User: The target is Irp2, from Enterobacterales.

Target sequence: MISGAPSQDSLLPDNRHAADYQQLRERLIQELNLTPQQLHEESNLIQAGLDSIRLMRWLHWFRKNGYRLTLRELYAAPTLAAWNQLMLSRSPENAEKKRRPTNHPGRT

Starting nanobody, numbered sequentially along its chain: DVQLQASGGGSVQAGGSLRLSCVASQNISPGALVGWYRQVPGSQRERVALIILGRTRYAGSVEGRFTISRDNAKNSIYLQMNNLKPEDSAVYYCRALYFRDYWGQGTQVTVSS

Predicted structure:
Amino acid sequence: MISGAPSQDSLLPDNRHAADYQQLRERLIQELNLTPQQLHEESNLIQAGLDSIRLMRWLHWFRKNGYRLTLRELYAAPTLAAWNQLMLSRSPENAEKKRRPTNHPGRT
Amino acid sequence: DVQLQASGGGSVQAGGSLRLSCVASQNISPGALVGWYRQVPGSQRERVALIILGRTRYAGSVEGRFTISRDNAKNSIYLQMNNLKPEDSAVYYCRALYFRDYWGQGTQVTVSS
Repeated sequence: MISGAPSQDSLLPDNRHAADYQQLRERLIQELNLTPQQLHEESNLIQAGLDSIRLMRWLHWFRKNGYRLTLRELYAAPTLAAWNQLMLSRSPENAEKKRRPTNHPGRT
Repeated sequence: DVQLQASGGGSVQAGGSLRLSCVASQNISPGALVGWYRQVPGSQRERVALIILGRTRYAGSVEGRFTISRDNAKNSIYLQMNNLKPEDSAVYYCRALYFRDYWGQGTQVTVSS
């Protein structure tokens, strides 16, 4: 049933998320001076050497790519697995589907 | 600090079942990564099962036989282990990662053929 692949000329939300995640993973491996086999999705990135400067750079990178994440969320469970789940829930596609009011004076 | 107390290990015959429990001394946020790992002497700890933001992940060797769950009201993480095999024998450790990494003390599982 899943015949969504006919849209090869357009970027699907899953394709963008997958590409962003791949870039994230590859850059983290390089930044932490690891091999791909040394970085598991559940590895604590802080214990693996991710410092606060790089964490802030990643926060900005996420925001630039339309992922509405907070520093607290990235730091609470600092793993590729948790970050991937956050990326799925906060992707540009999901943000557009849950469009917020243009003005920020929420009714309550 | 959070303290994790693992229990429920023991000796069983192959094909048997065990249920491991891990009780946290404080509430564990739904945002935490929680899970079970196991280790045999001379090897590194290996992942058995995780819950990450409501999604579960299993090692291939235990998928279909083990089930991880959590009960937030009881501050507990469980591992139901069915159809146990001798190669499942290990010390099982629970883990909770929320700002800091917390590990239980381990509980021994021994499966006889």

All structures and binding effects here are computed, not measured.

What does Y98→V in the binder's CDR3 do?

Reply: It is predicted to weaken binding. Y98 hydrogen-bonds to target R72 and rests against A76, whereas valine only grazes A76. The binder shifts, gaining CDR2 contacts with target A82 and Q85 but losing CDR3 contacts with A77 and R72. A small branched residue probably cannot support the loop as a large ring does.

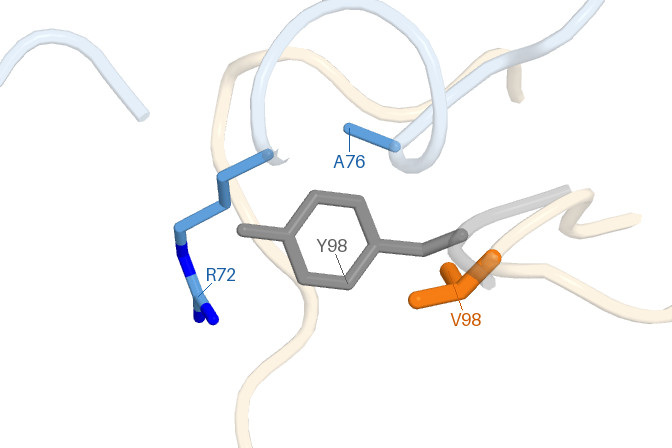
Y98→V beside target R72 and A76, with the old side chain gray, the new one orange and target residues blue. These views use one predicted model apiece and draw its polar contacts as dashes; the text follows the consensus of the predictions, so the two can differ.

User: And L33→N in CDR1?

Reply: This variant comes out behind in the prediction. Leucine lies against target E42 and T79. Asparagine hydrogen-bonds to T79 but gives up that packing, and binder L97 loses touch with target A77. The polar bond seems a poor trade for nonpolar coverage.

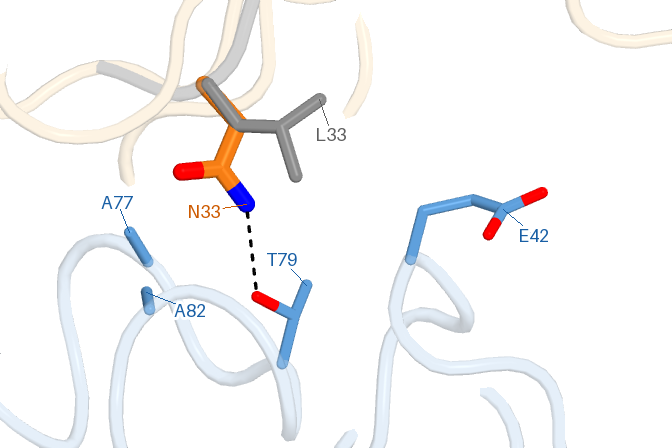
L33→N with target E42, A77, T79 and A82.

User: What about L97→D in CDR3?

Reply: The replacement is predicted to be severely damaging. Leucine nestles against N44, A77 and P78 in the target's loops, while the aspartate variant has no reliable modelled placement. Burying a charge against alanine and proline would likely cost too much in lost hydration.

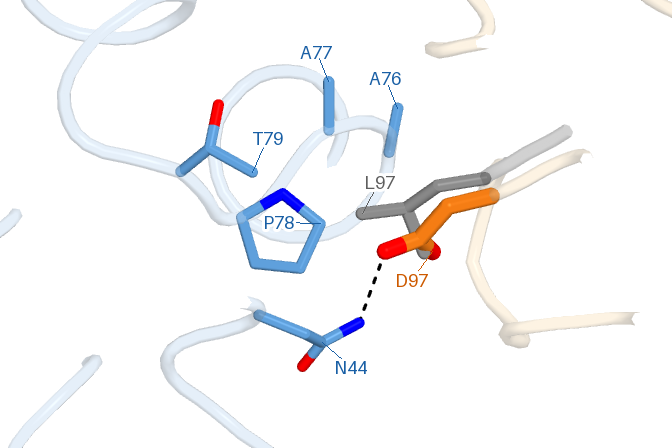
L97→D with target N44, A76, A77, P78 and T79.

User: How does R95→D, also in CDR3, fare?

Reply: It falls far behind in the prediction. Arginine donates a hydrogen bond to the backbone of target E42; with aspartate, the complex cannot be modelled with confidence. Aspartate is shorter, cannot donate that bond and probably repels this acidic loop.

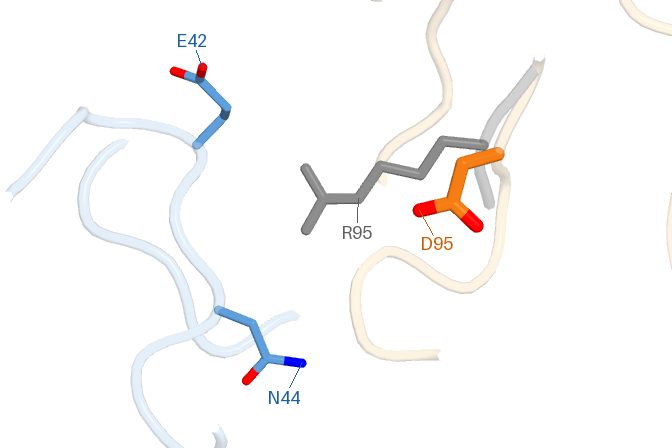
R95→D, laid onto the earlier design's pose, with target E42 and N44.

User: What happens with L50→K in CDR2?

Reply: It is predicted to diminish binding sharply. Leucine sits against target E42, and the lysine variant finds no dependable binding position. Nearby glutamates might seem to invite a positive charge, but this spot may be too enclosed for one, and binder R47 and R57 already pair with them.

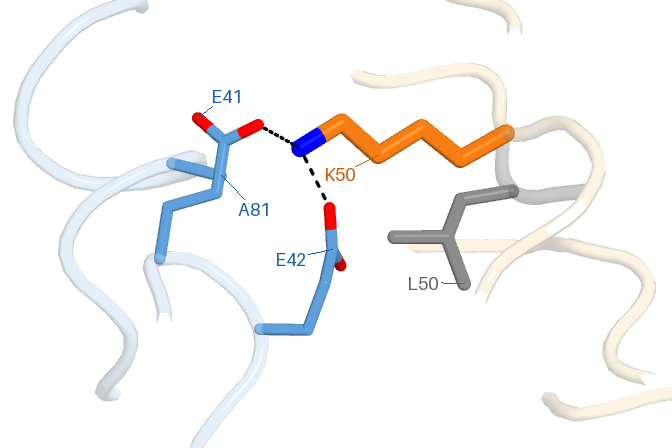
L50→K with target E41, E42 and A81.

User: And I52→S in the same loop?

Reply: This is predicted to weaken binding greatly. Isoleucine covers A81, A82 and Q85 on a target helix, which serine hardly reaches. Binder D101 also loses its hydrogen bond to target N44. The small alanines presumably leave a surface that needs a well-fitting hydrophobic partner.

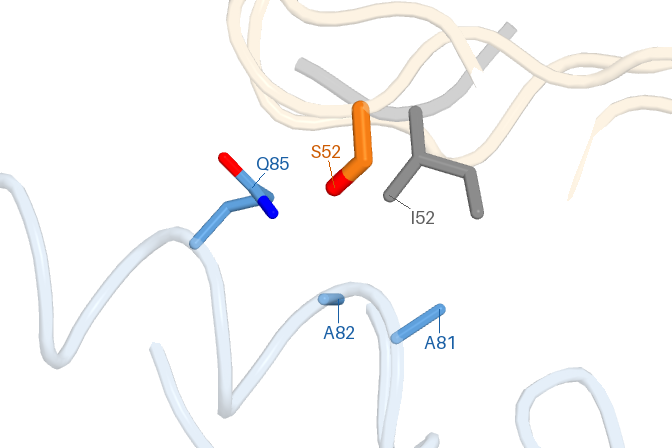
I52→S with target A81, A82 and Q85.

User: What does L97→Q do?

Reply: The variant comes out far behind in the prediction. Glutamine hydrogen-bonds to the backbone of target A76 but forfeits leucine's packing on N44, A77 and P78, and binder L33 parts from target T79. Together with the aspartate result, this suggests that even neutral polarity suits the patch poorly.

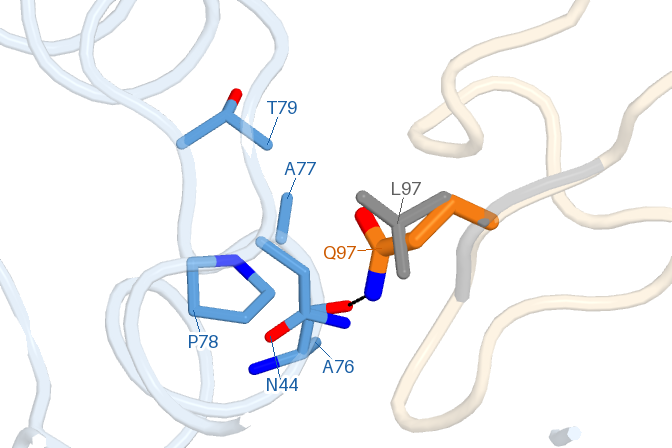
L97→Q, with the old binder laid onto the new pose, beside target N44, A76, A77, P78 and T79.

User: How about D101→H in CDR3?

Reply: It is predicted to be highly damaging. Aspartate hydrogen-bonds to target N44, and no convincing complex emerges with histidine. A compact carboxylate readily accepts a bond from asparagine's amide, a geometry the bulkier ring may be unable to match.

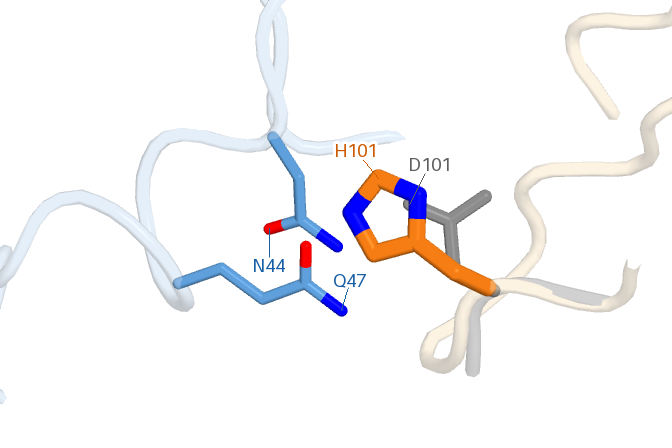
D101→H, laid onto the earlier design's pose, with target N44 and Q47.

User: What is the effect of I52→L?

Reply: It is predicted to diminish binding steeply. Leucine keeps target A82 and Q85 but loses A81, and the binder moves. Binder Y37 and Q44 gain hydrogen bonds to target E42 and H40, and L33 trades T79 for A77, while binder L53 and L97 lose target Q85 and N44, respectively. Since the two side chains are isomers, isoleucine's branching appears to matter.

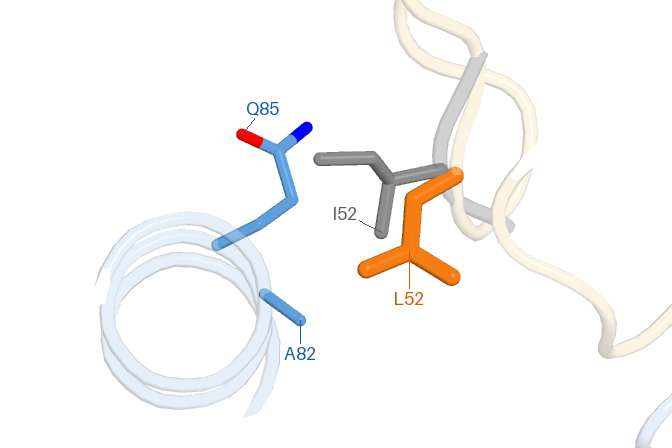
I52→L, with the old binder laid onto the new pose, beside target A82 and Q85.

User: And Y98→W?

Reply: This one is predicted to be tolerated, with about the same binding, so the running best keeps tyrosine. Tryptophan still rests on target A76 but makes no hydrogen bond to R72. Set beside valine, it suggests that aromatic bulk matters more here than that bond.

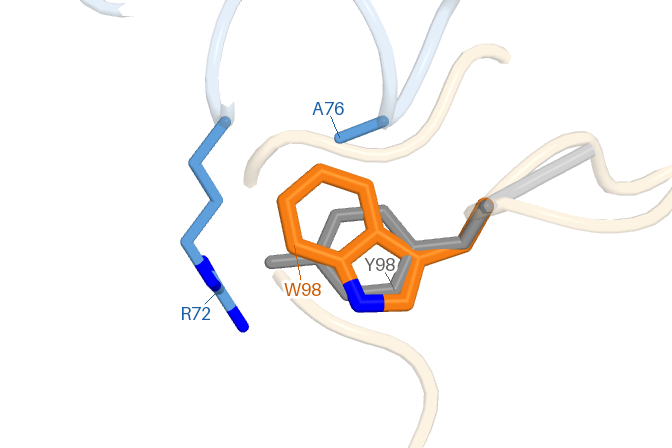
Y98→W with target R72 and A76.

User: What about F99→K in CDR3?

Reply: Lysine is predicted to weaken binding. Phenylalanine lies across target R72, Y75 and A76, while lysine packs only on Y75, though the backbone hydrogen bond to A76 survives. Binder L53 gains target A82, but L97 loses A77. A flexible, charged chain probably covers this helix less well than a flat ring.

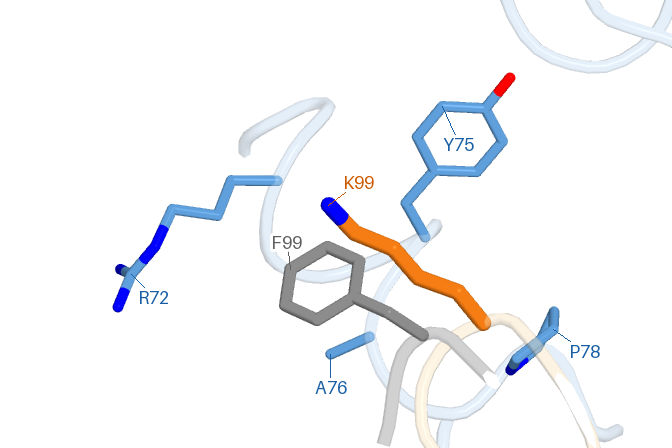
F99→K with target R72, Y75, A76 and P78.

User: How does R57→F in CDR2 do?

Reply: It lands far behind in the prediction. Arginine forms a salt bridge with target E41, and with phenylalanine the binder's placement becomes uncertain. The ring offers the glutamate no charge partner, which likely removes an important anchor.

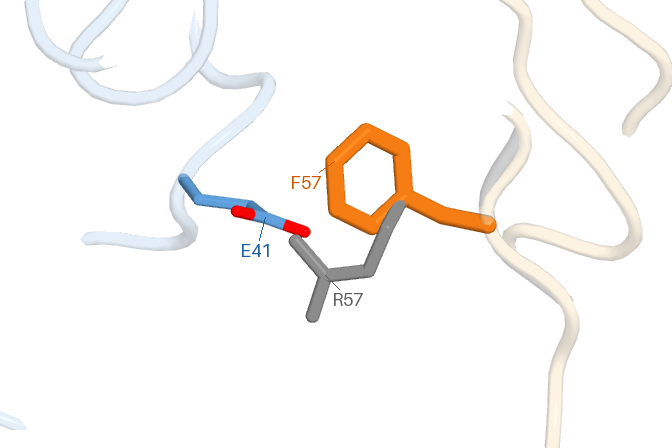
R57→F, laid onto the earlier design's pose, with target E41.

User: What happens with R55→T in CDR2?

Reply: It is predicted to strengthen binding, and this variant becomes the running best. Arginine simply leans on target Q85, whereas threonine both packs against it and forms a hydrogen bond. A short hydroxyl-bearing side chain seems well matched to the glutamine amide, with less flexibility to lose on binding.

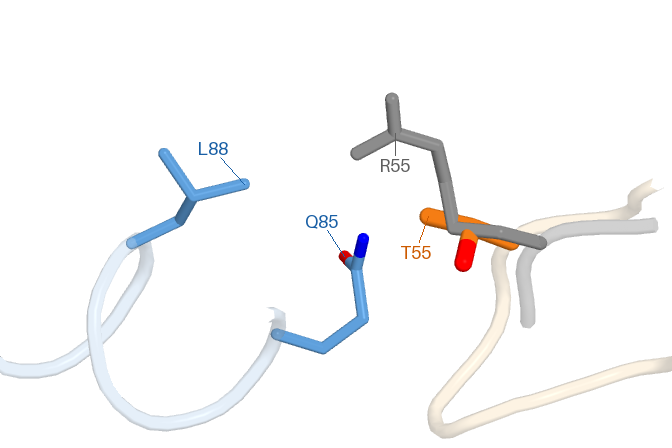
R55→T with target Q85 and L88.

User: And L50→M on top of that?

Reply: Methionine is predicted to boost binding, so it joins T55 in the running best. With T55 in place, L50 only brushes target E42, but methionine packs against both E41 and E42. Its flexible chain probably reaches their carbon portions without bringing in a charge as lysine does.

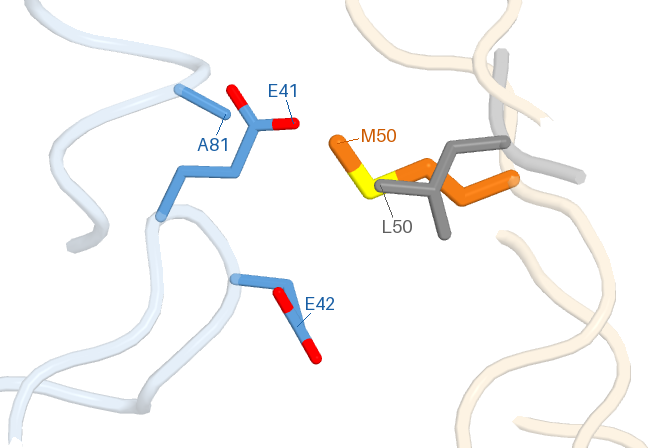
L50→M with target E41, E42 and A81.

User: What does D101→K do?

Reply: It is predicted to be very damaging against the running best. In place of aspartate's hydrogen bond to target N44, there is no trustworthy modelled complex at all. As with histidine, the likely problem is losing a short, negatively charged acceptor.

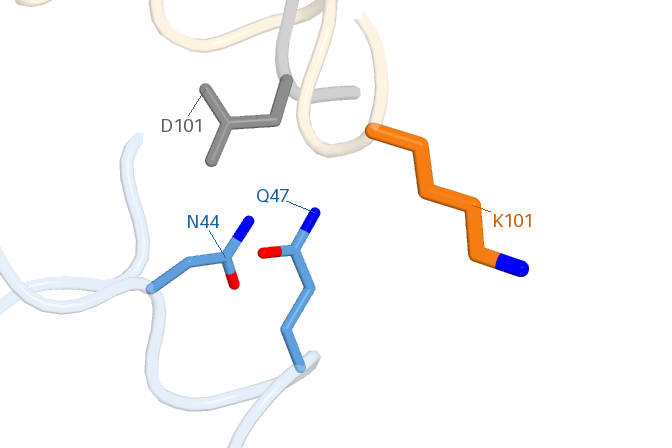
D101→K, laid onto the earlier design's pose, with target N44 and Q47.

User: How about L53→F in CDR2?

Reply: The variant comes out far behind in the prediction. Leucine touches target Q85 and L86, while phenylalanine keeps only L86, and binder M50 picks up target A81. The rigid ring may fit this helix poorly, but these modest contact changes do not explain so large a drop.

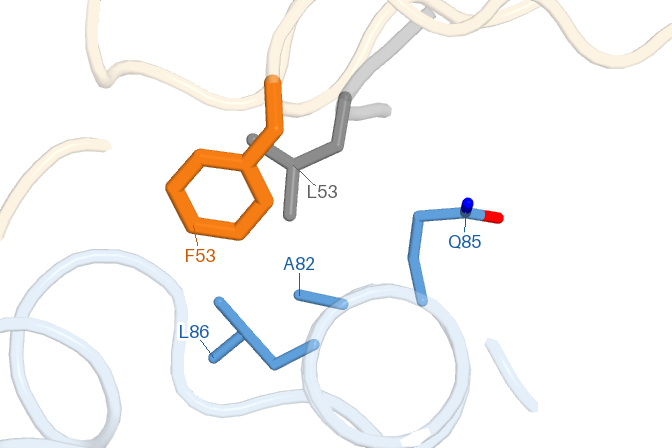
L53→F with target A82, Q85 and L86.

User: And F99→W?

Reply: It is predicted to diminish binding. Tryptophan retains phenylalanine's packing on target R72 and Y75 and the backbone bond to A76, but no longer packs on A76, and binder L97 loses target A77. Lysine loses those same contacts, suggesting that phenylalanine's particular shape helps seat CDR3.

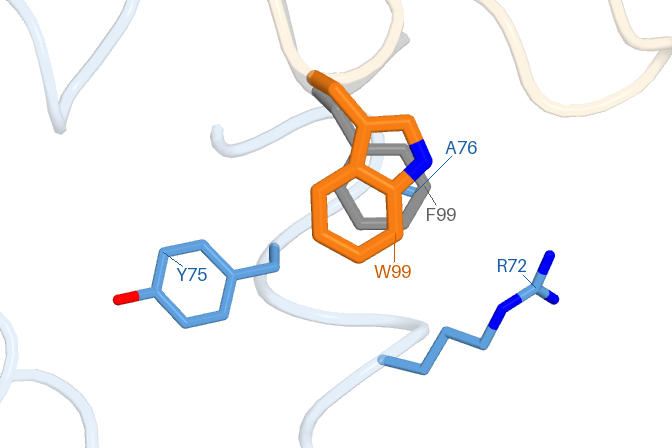
F99→W with target R72, Y75 and A76.

User: Which design is best overall, and what does this target want?

Reply: The best carries R55→T + L50→M. It comes out far ahead of the starting nanobody in the prediction, with a confidently modelled interface.

Final sequence: DVQLQASGGGSVQAGGSLRLSCVASQNISPGALVGWYRQVPGSQRERVAMIILGTTRYAGSVEGRFTISRDNAKNSIYLQMNNLKPEDSAVYYCRALYFRDYWGQGTQVTVSS

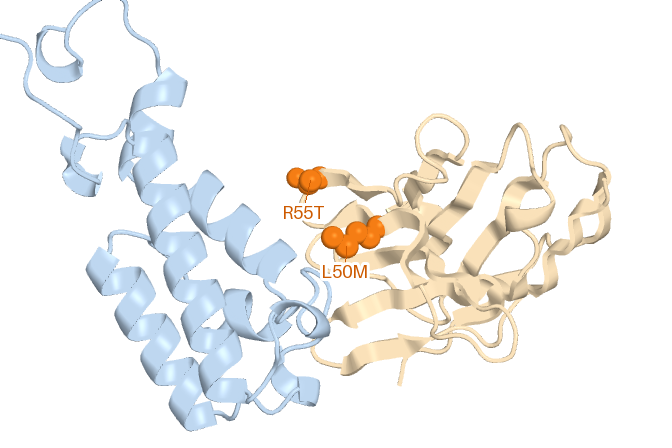
The whole final complex, with the target pale blue, the binder pale orange and side chains that differ from the start as orange spheres.

Around the target's acidic E41 and E42, the predictions favor binder arginines: R57 for a salt bridge and R95 for a backbone hydrogen bond. Framework R47 and Y37 also make contact there, though neither is varied. Binder position 50 does best with uncharged, flexible methionine, and position 101 with aspartate facing target N44.

Across the target's stretch from R72 to L86, the predictions favor closely fitted nonpolar side chains on the binder: leucine at 33, 53 and 97, isoleucine at 52, a large aromatic at 98 and phenylalanine at 99. Threonine at 55 adds a hydrogen bond to target Q85 while preserving packing.

They disfavor trading that packing for a hydrogen bond, placing charges at binder positions 50, 97 or 99, and replacing the charged anchors R57, R95 and D101. Even conservative changes of shape or size at 52, 53 and 99 are predicted to weaken binding.